# A nanobody against the helix and N-terminal strand of lpp0255

The binder covers an N-terminal strand, one face of a helix and the neighbouring loops on its target, the UPF0145 protein lpp0255 from Legionella pneumophila. All structures and binding outcomes here are model predictions, not experimental findings.

Target sequence: MTMMITTGNSFDGKVIKQCLGIVRGIVVRSPTISQGLMGGLKSIVGGKIGAYSQMCEHAREEAFQLMIEHAQALNANGIIAMRYDTGEIGQAGTEVLCYGTAVII

Starting nanobody: EVQLVESGGGLVQPGGSLRLSCAASGFTFSKYYMSWVRQAPGKGLEWIGRISRDGVTAYNPSLKSLVTISRDNSKNTLYLQMNSLRAEDTATYYCAREDFKIDSGGYLVLVPTYWGQGTTVTVSS

This is the structural model for those sequences.
């Protein structure tokens, strides 16, 4: 049984048999920790930008995997309306959220 | 090179239990979803279930009461525990690594992509 995922509200040629509810993954990252890990790179503009992008991708991947695990716990085989969102948690942290609606198709 | 080697198959009496193992090599086992699939003689493939990197499982609803999937990331090993076995559970059992892929409709799917050779389970008196 595959797990199918879309940002859309349906899968072409498939019928959603049951909605299992909202699933989500949440990861909080500190920008200060990220800057500290790249501290030796402050004088190298191109290297700093690349390392920061890699830190952002890591947080999104973690949030995505947590959402998938949530869907698996509900025995879902699909996720529709998948979205990412971000926000600040105080002045020192960033939340990365990945969410969607778990379904059976 | 990705390698998956199943073991633990054999002859078992109806009502019995059996635990299958799958030794993984050639990739970072702890980073991948893994699954079990079976094929009865003369039949199509039947998906048994999947386990996430961190041990969260999903099962074929028709088999959920009969099977338990687990993993030991420190030993690069996937397990399938089967209980209350019946003649219809006679099959070749395959271990698979699952990957995210884009299907022909453009959707992201999690599917078995690398397979082992299988181990045969026979349930007979």
């Amino acid at each position: 049984m595959t797990m199918m995922i879309t940002t859309g509200n349906s899968f072409d040629g498939k019928v959603i048999k049951q909605c299992l509810g909202i699933v989500r993954g949440i990861v909080v990252r500190s920008p200060t920790i990220s800057q500290g890990l790249m501290g030796g790179l402050k004088s190298i503009v191109g290297g700093k930008i690349g390392a920061y992008s890699q830190m952002c991708e890591h947080a999104r991947e973690e949030a995505f995997q947590l959402m998938i695990e949530h869907a698996q716990a509900l025995n879902a085989n699909g996720i529709i309306a998948m979205r990412y969102d971000t926000g600040e948690i105080g002045q020192a942290g960033t939340e990365v959220l990945c969410y969607g609606t778990a379904v059976i198709i | 090179e990705v390698q998956l080697v199943e073991s633990g198959g054999g002859l078992v009496q109806p009502g019995g239990s059996l635990r299958l193992s799958c030794a993984a090599s050639g990739f970072t086992f702890s980073k991948y979803y893994m699954s079990w699939v079976r094929q009865a003689p003369g039949k199509g493939l039947e998906w048994i279930g999947r386990i996430s990197r961190d041990g969260v499982t999903a099962y074929n609803p028709s088999l959920k009461s009969l099977v338990t999937i687990s993993r030991d990331n420190s030993k690069n090993t996937l397990y399938l525990q089967m209980n209350s076995l019946r003649a219809e559970d006679t099959a070749t059992y395959y271990c698979a690594r699952e990957d995210f892929k884009i299907d022909s409709g453009g959707y992201l799917v999690l599917v078995p992509t690398y397979w082992g050779q299988g181990t045969t389970v026979t349930v007979s008196s």

Numbering runs sequentially along each chain and follows no antibody scheme. In the starting design, CDR1 and CDR2 face the target helix around Q65, I68, E69 and Q72, while CDR3 pairs with the target strand at M3 and I5. Each variant is built on the best design so far and compared with it, and every edit is in the binder.

## CDR2 and the helix face

Variant 1. With S52R and D54K in CDR2, the binder is predicted to hold the target more loosely. Before the edits, binder S52 and D54 both rest against target E69. The variant has no reliable modelled pose, so its contacts are unknown. Positive charge should suit a glutamate, but two long side chains may crowd this spot. Neither edit is kept.

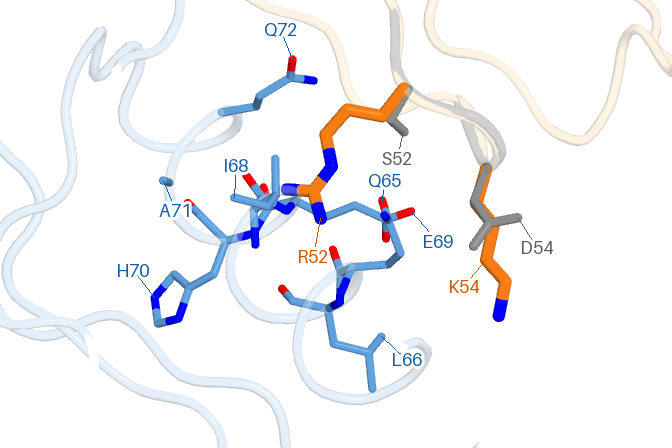
S52R and D54K, overlaid on the earlier pose near target Q65, E69 and Q72, with old side chains gray, new ones orange and target residues blue. Only one of the repeated predictions is pictured each time, with dashes for its possible hydrogen bonds; the discussion ignores those that don't recur across predictions.

Variant 2. The edit modelled here is D54R, and it appears to enhance binding. The aspartate holds a negative charge close to target E69, whereas arginine stays in contact and forms a salt bridge. Turning repulsion into attraction is the likely reason for the gain. D54R is carried forward.

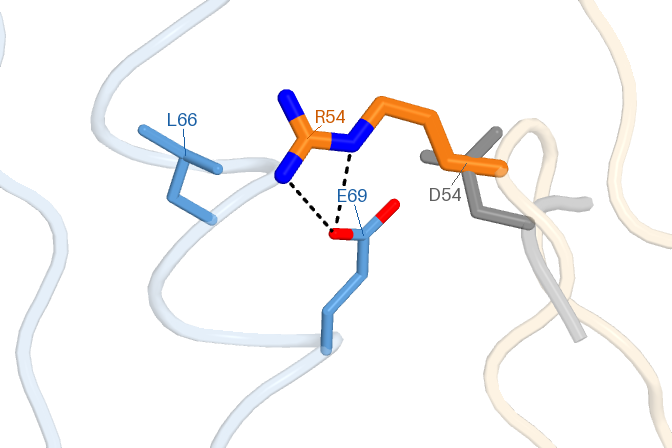
D54R beside target L66 and E69.

## The N-terminal strand and the adjoining helix

Variant 3. With R50G in CDR2 and Y107E in CDR3 introduced, predicted affinity falls sharply. Binder R50 hydrogen-bonds to the backbone of target M1 and leans on Q72. Binder Y107 lies against target M4, T6 and F11 and hydrogen-bonds to the D12 backbone. The variant cannot be placed with confidence. Removing the arginine side chain or putting a charge on a largely nonpolar patch could each be costly, and both edits are dropped.

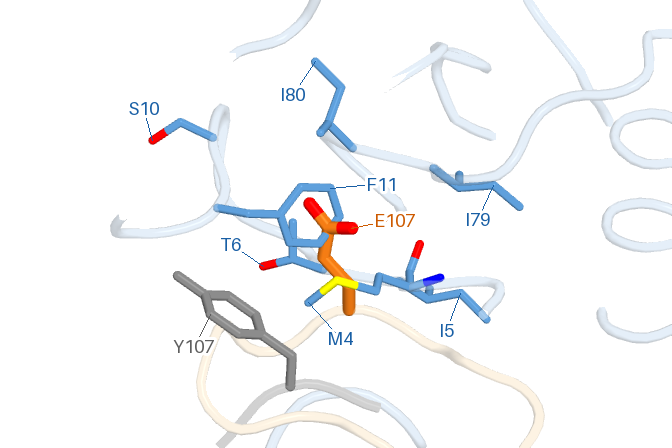
Y107E, overlaid on the earlier pose near target M4, T6 and F11.

Variant 4. Predicted engagement of the target by the V111T variant intensifies greatly. This CDR3 valine touches target T2. Threonine has nearly the same shape, keeps the contact and adds a hydrogen bond to T2. That bond probably explains the gain, which comes even though binder L110 loses its packing against target M3. V111T joins D54R in the best design so far.

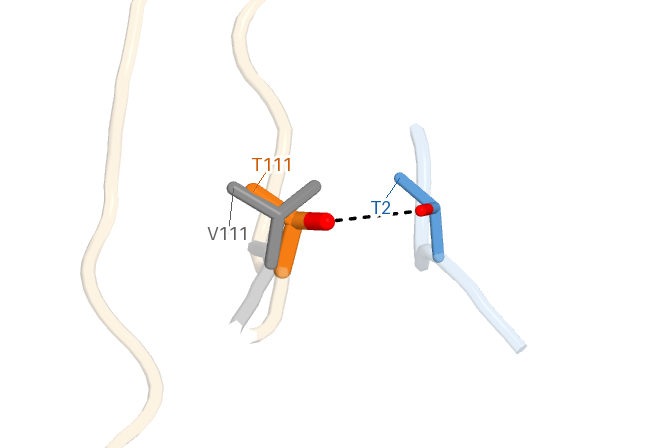
V111T beside target T2.

Variant 5. Applied to CDR3, V109I and L110P are predicted to be highly detrimental to binding. Binder V109 sits against target T2 and M4, and binder L110 pairs backbone to backbone with target M3. No dependable pose emerges after the edits. Proline lacks an amide hydrogen and tends to disrupt strand pairing, which makes it the likelier cause, though its effect is not isolated. Neither edit is kept.

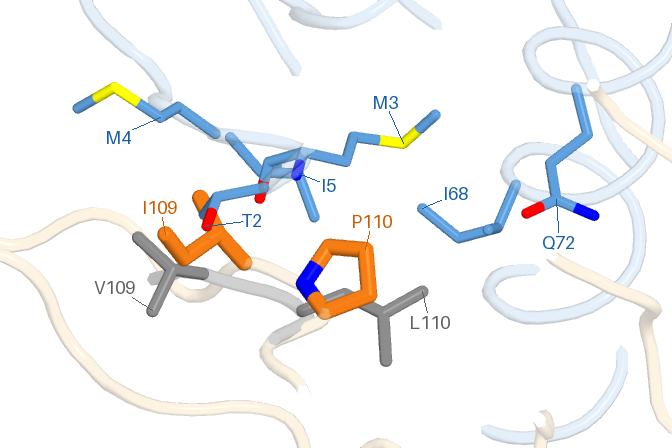
V109I and L110P, overlaid on the earlier pose along target T2, M3, M4 and I5.

Variant 6. For binding to the target, S52F in CDR2 is computed to be very harmful. In the best design so far, this serine touches and hydrogen-bonds to target E69. Phenylalanine cannot make that bond, and its placement is uncertain. Together with the earlier variant containing S52R, this suggests that position 52 has little room for bulk. Serine stays.

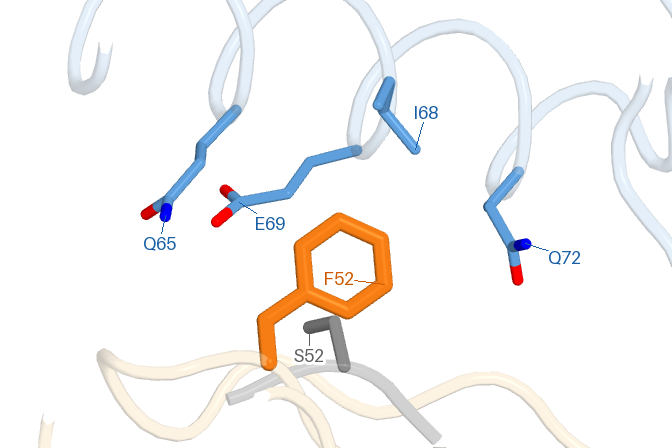
S52F near target Q65, I68, E69 and Q72.

Variant 7. With F100I and Y107H in CDR3, the binder is predicted to hold the target far more loosely. Binder F100 contacts target F64 and Q65, while isoleucine reaches only F64. Histidine at 107 still meets target M4 and F11 but loses T6 and the bond to the D12 backbone. Hydrogen bonds to target T2 and N75 also disappear. The smaller side chains may fill the interface less well, and both are dropped.

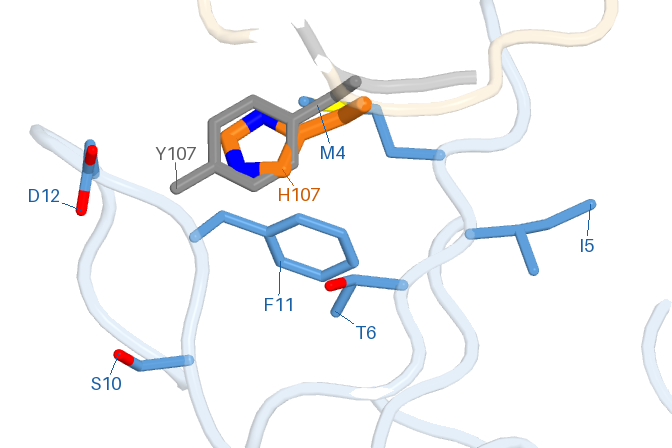
Y107H among target M4, T6, F11 and D12.

## The helix end and nearby loops

Variant 8. What is modelled here is Y59L in CDR2, and it appears to leave binding about the same. Tyrosine and leucine both hydrogen-bond to target N75 through the binder's backbone, which probably explains why the side chain matters little. Y59 is retained.

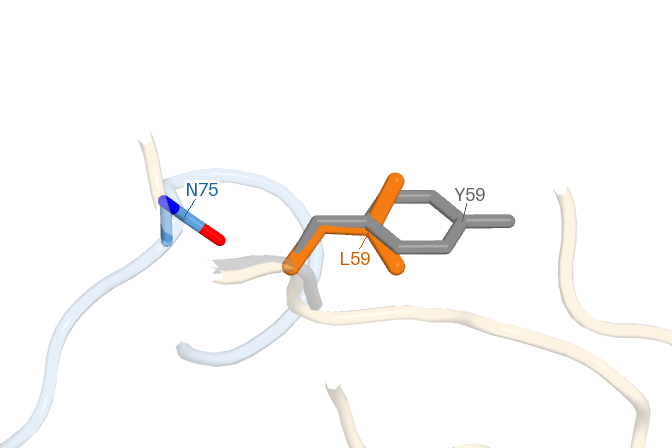
Y59L beside target N75.

Variant 9. With R50E and Y107L introduced, computed affinity drops steeply. Binder R50 hydrogen-bonds to target Q72 and the M1 backbone, and binder Y107 to the backbone of target D12. The variant gives no trustworthy pose, but glutamate cannot replace arginine as a hydrogen-bond donor, and leucine lacks tyrosine's ring and hydroxyl. Either change could be responsible, and neither is kept.

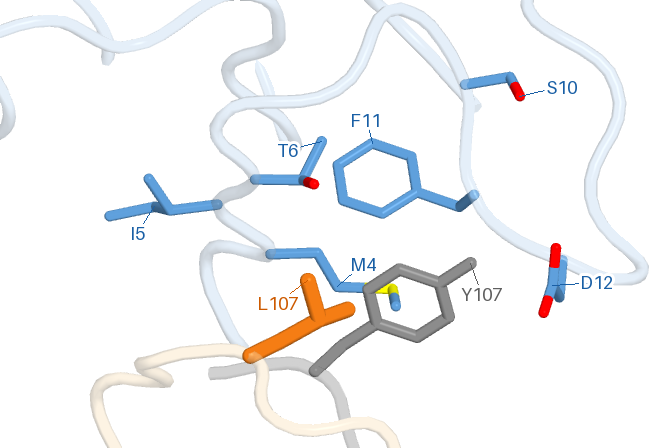
Y107L near target M4, T6, F11 and D12.

Variant 10. Predicted engagement of the target by the T57R variant persists essentially unchanged. Threonine and arginine at this CDR2 position both only graze target Q72 and A73, so the new charge seems to find no partner. Binder F100 gains a contact with target I68, without evident benefit. T57 stays.

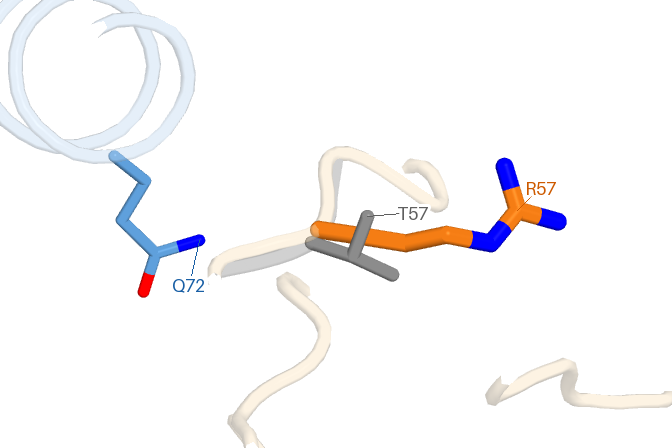
T57R near target Q72.

## The helix face and the strand beside it

Variant 11. Applied together, Y33D in CDR1 and T111V in CDR3 are predicted to be strongly detrimental. Binder Y33 spans target Q65, I68 and Q72 and hydrogen-bonds to Q65, while aspartate offers only a bond to Q72. Valine at 111 gives up the bond to target T2, and binder V56 loses its backbone bond to target Q72. Undoing V111T probably accounts for some of the loss, leaving the share of Y33D unclear. Both edits are dropped.

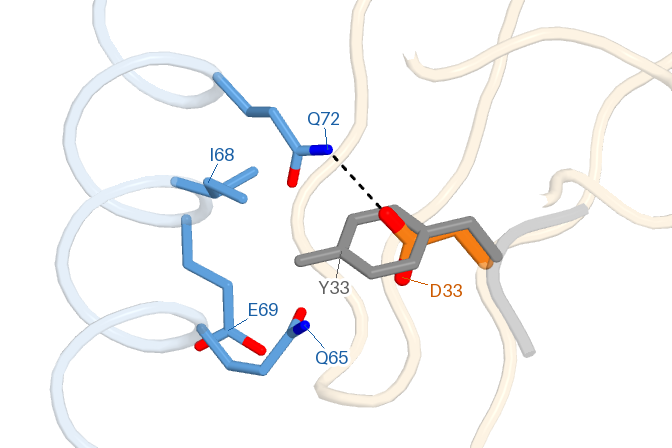
Y33D facing target Q65, I68, E69 and Q72.

Variant 12. For binding to the target, L110A is predicted to be very harmful. Alanine keeps the backbone pairing with target M3 and adds a backbone bond to T2. The neighbours shift, however: binder F100 gains target M3 and I5, binder L108 loses target I5, and binder T111 and Y59 lose their bonds to target T2 and N75. Leucine may therefore help hold CDR3 in position, and it is retained.

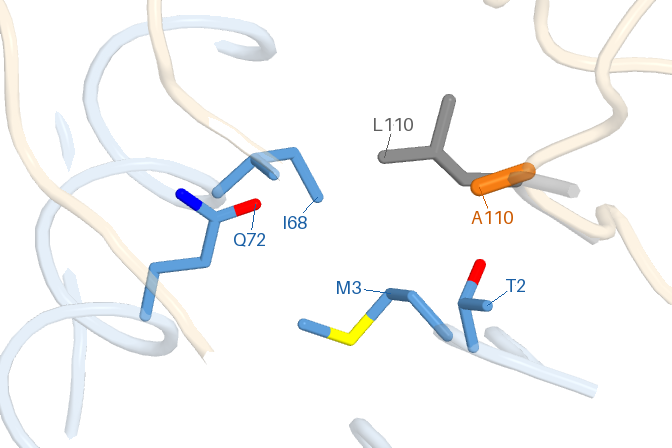
L110A near target T2, M3, I68 and Q72.

Variant 13. With Y33L in CDR1 and E98D in CDR3, the binder is predicted to hold the target more tightly. Leucine gives up tyrosine's hydrogen bond and only brushes target Q65, I68 and Q72. Position 98 has no lasting target contact before or after, so direct contacts do not explain the gain. Binder F100 now reaches target I5 and I68, suggesting that CDR3 settles better, though neither edit can be credited alone. Both are carried forward.

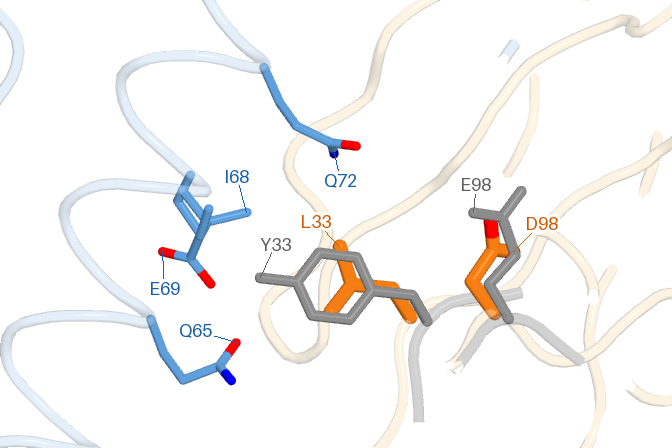
Y33L and E98D, shown with target Q65, I68, E69 and Q72.

Variant 14. The edit modelled here is A58E in CDR2, and it appears to impair binding severely. Alanine's methyl group sits against target Q72, while the glutamate variant cannot be reliably positioned. A longer, charged side chain probably does not fit so close to the helix. A58 stays.

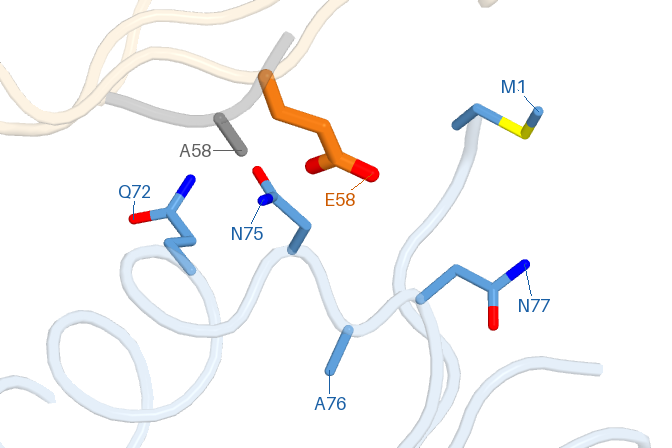
A58E near target M1, Q72 and N75.

## CDR3 at the target's N-terminus

Variant 15. With L33M and L110T introduced, predicted affinity falls. Methionine makes firmer contact with target I68 than leucine does. Threonine at 110 keeps the pairing with target M3 and adds a bond to its backbone, but binder T111 loses both its hydrogen bond and its packing with target T2. As with L110A, replacing the leucine may unsettle its neighbour, although L33M could contribute. Neither edit is kept.

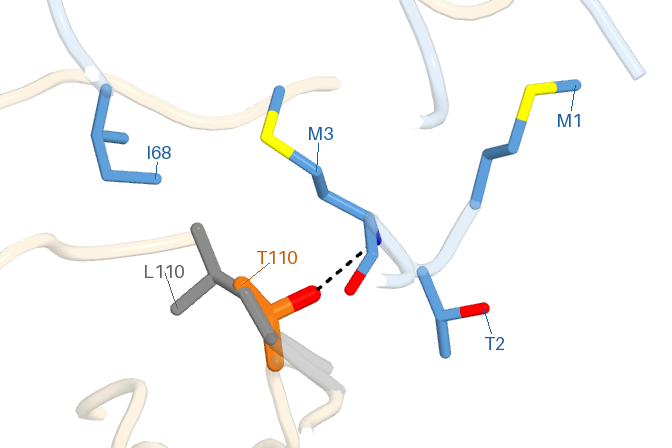
L110T near target M1, T2, M3 and I68.

Variant 16. Modelled engagement of the target wanes in the variant with K31S and T111L. Position 31 in CDR1 makes no consistent target contact with either side chain. Leucine at 111 still touches target T2 but cannot replace threonine's hydrogen bond, and binder V109 loses target M4. The missing hydroxyl is a plausible cause, consistent with the results for valine here. Both edits are dropped.

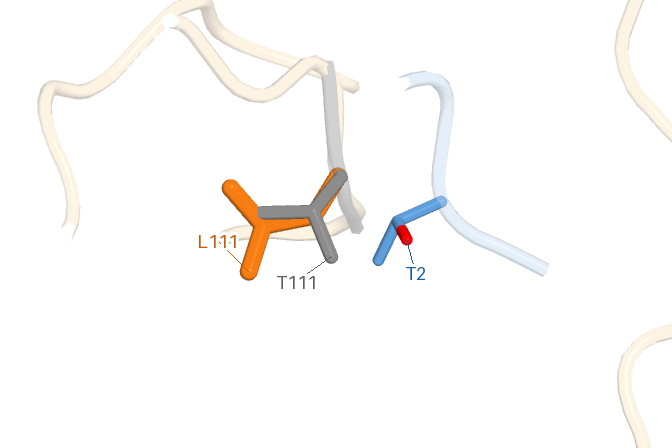
T111L beside target T2.

Variant 17. Applied to this binder, K31D and P112M are predicted to be highly detrimental. Position 31 again lacks a stable target contact. Methionine at 112 reaches target M1, which proline does not, and binder L110 regains packing against target M3, but binder T111 loses its hold on target T2. Proline's rigidity may support this part of CDR3, though the charge reversal at 31 could also matter. Neither edit is kept.

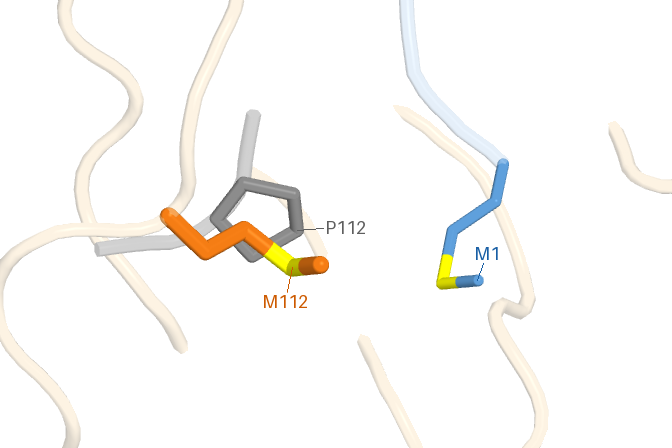
P112M beside target M1.

Variant 18. For binding to the target, L110Y is computed to be very harmful. Leucine pairs through its backbone with target M3, while the tyrosine variant has no convincing pose from which to read contacts. Its large, polar-tipped ring may fit poorly between the target's strand and helix. L110 stays.

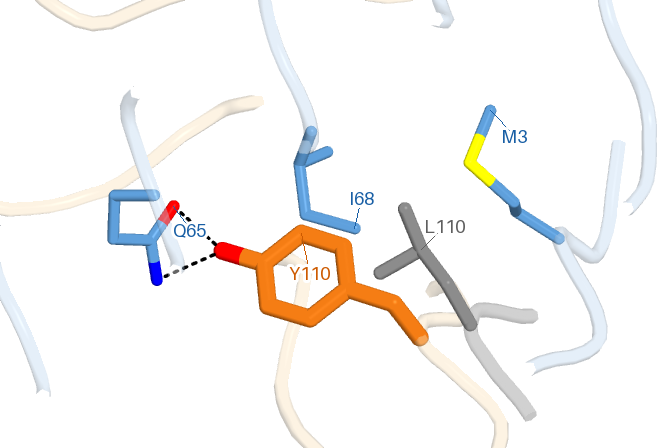
L110Y near target M3, Q65 and I68.

## The whole interface

The best design overall is variant 13, which carries Y33L, D54R, E98D and V111T. It is predicted to bind far better than the starting design, and its interface is modelled with confidence.

Final sequence: EVQLVESGGGLVQPGGSLRLSCAASGFTFSKYLMSWVRQAPGKGLEWIGRISRRGVTAYNPSLKSLVTISRDNSKNTLYLQMNSLRAEDTATYYCARDDFKIDSGGYLVLTPTYWGQGTTVTVSS

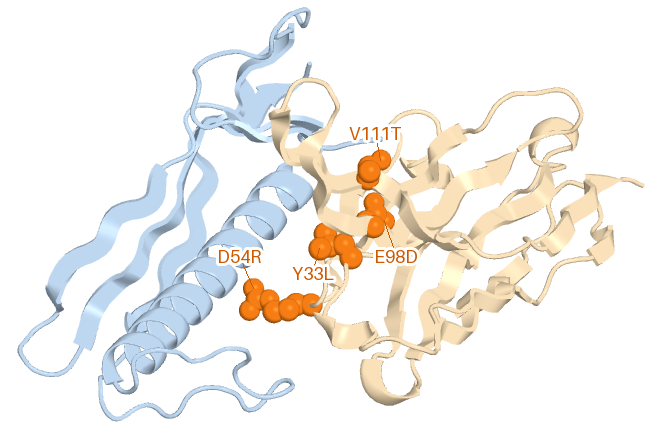
The final complex, with the target pale blue, the binder pale orange and the side chains that differ from the start as orange spheres.

Along the target's strand, the predictions favor a CDR3 that pairs through the backbones of binder L108 and L110 with target I5 and M3. They favor threonine at 111, which hydrogen-bonds to target T2 as valine and leucine do not. Leucine is preferred at 110, where both smaller alanine and larger tyrosine fare far worse. Binder F100 and Y107 cover largely nonpolar patches with aromatic rings and seem worth keeping, as do the donor R50 and the rigid P112, although each is changed only alongside another edit.

On the helix, the predictions favor arginine at binder 54 opposite target E69, a small polar serine at 52 and a small alanine at 58. Leucine at 33 is favored in combination with aspartate at 98, while 57 and 59 tolerate the substitutions tried. The predictions argue against negative charge beside target E69, bulk at binder 52 or 58, proline within the paired strand, and edits that add a local contact while pulling binder T111 away from target T2.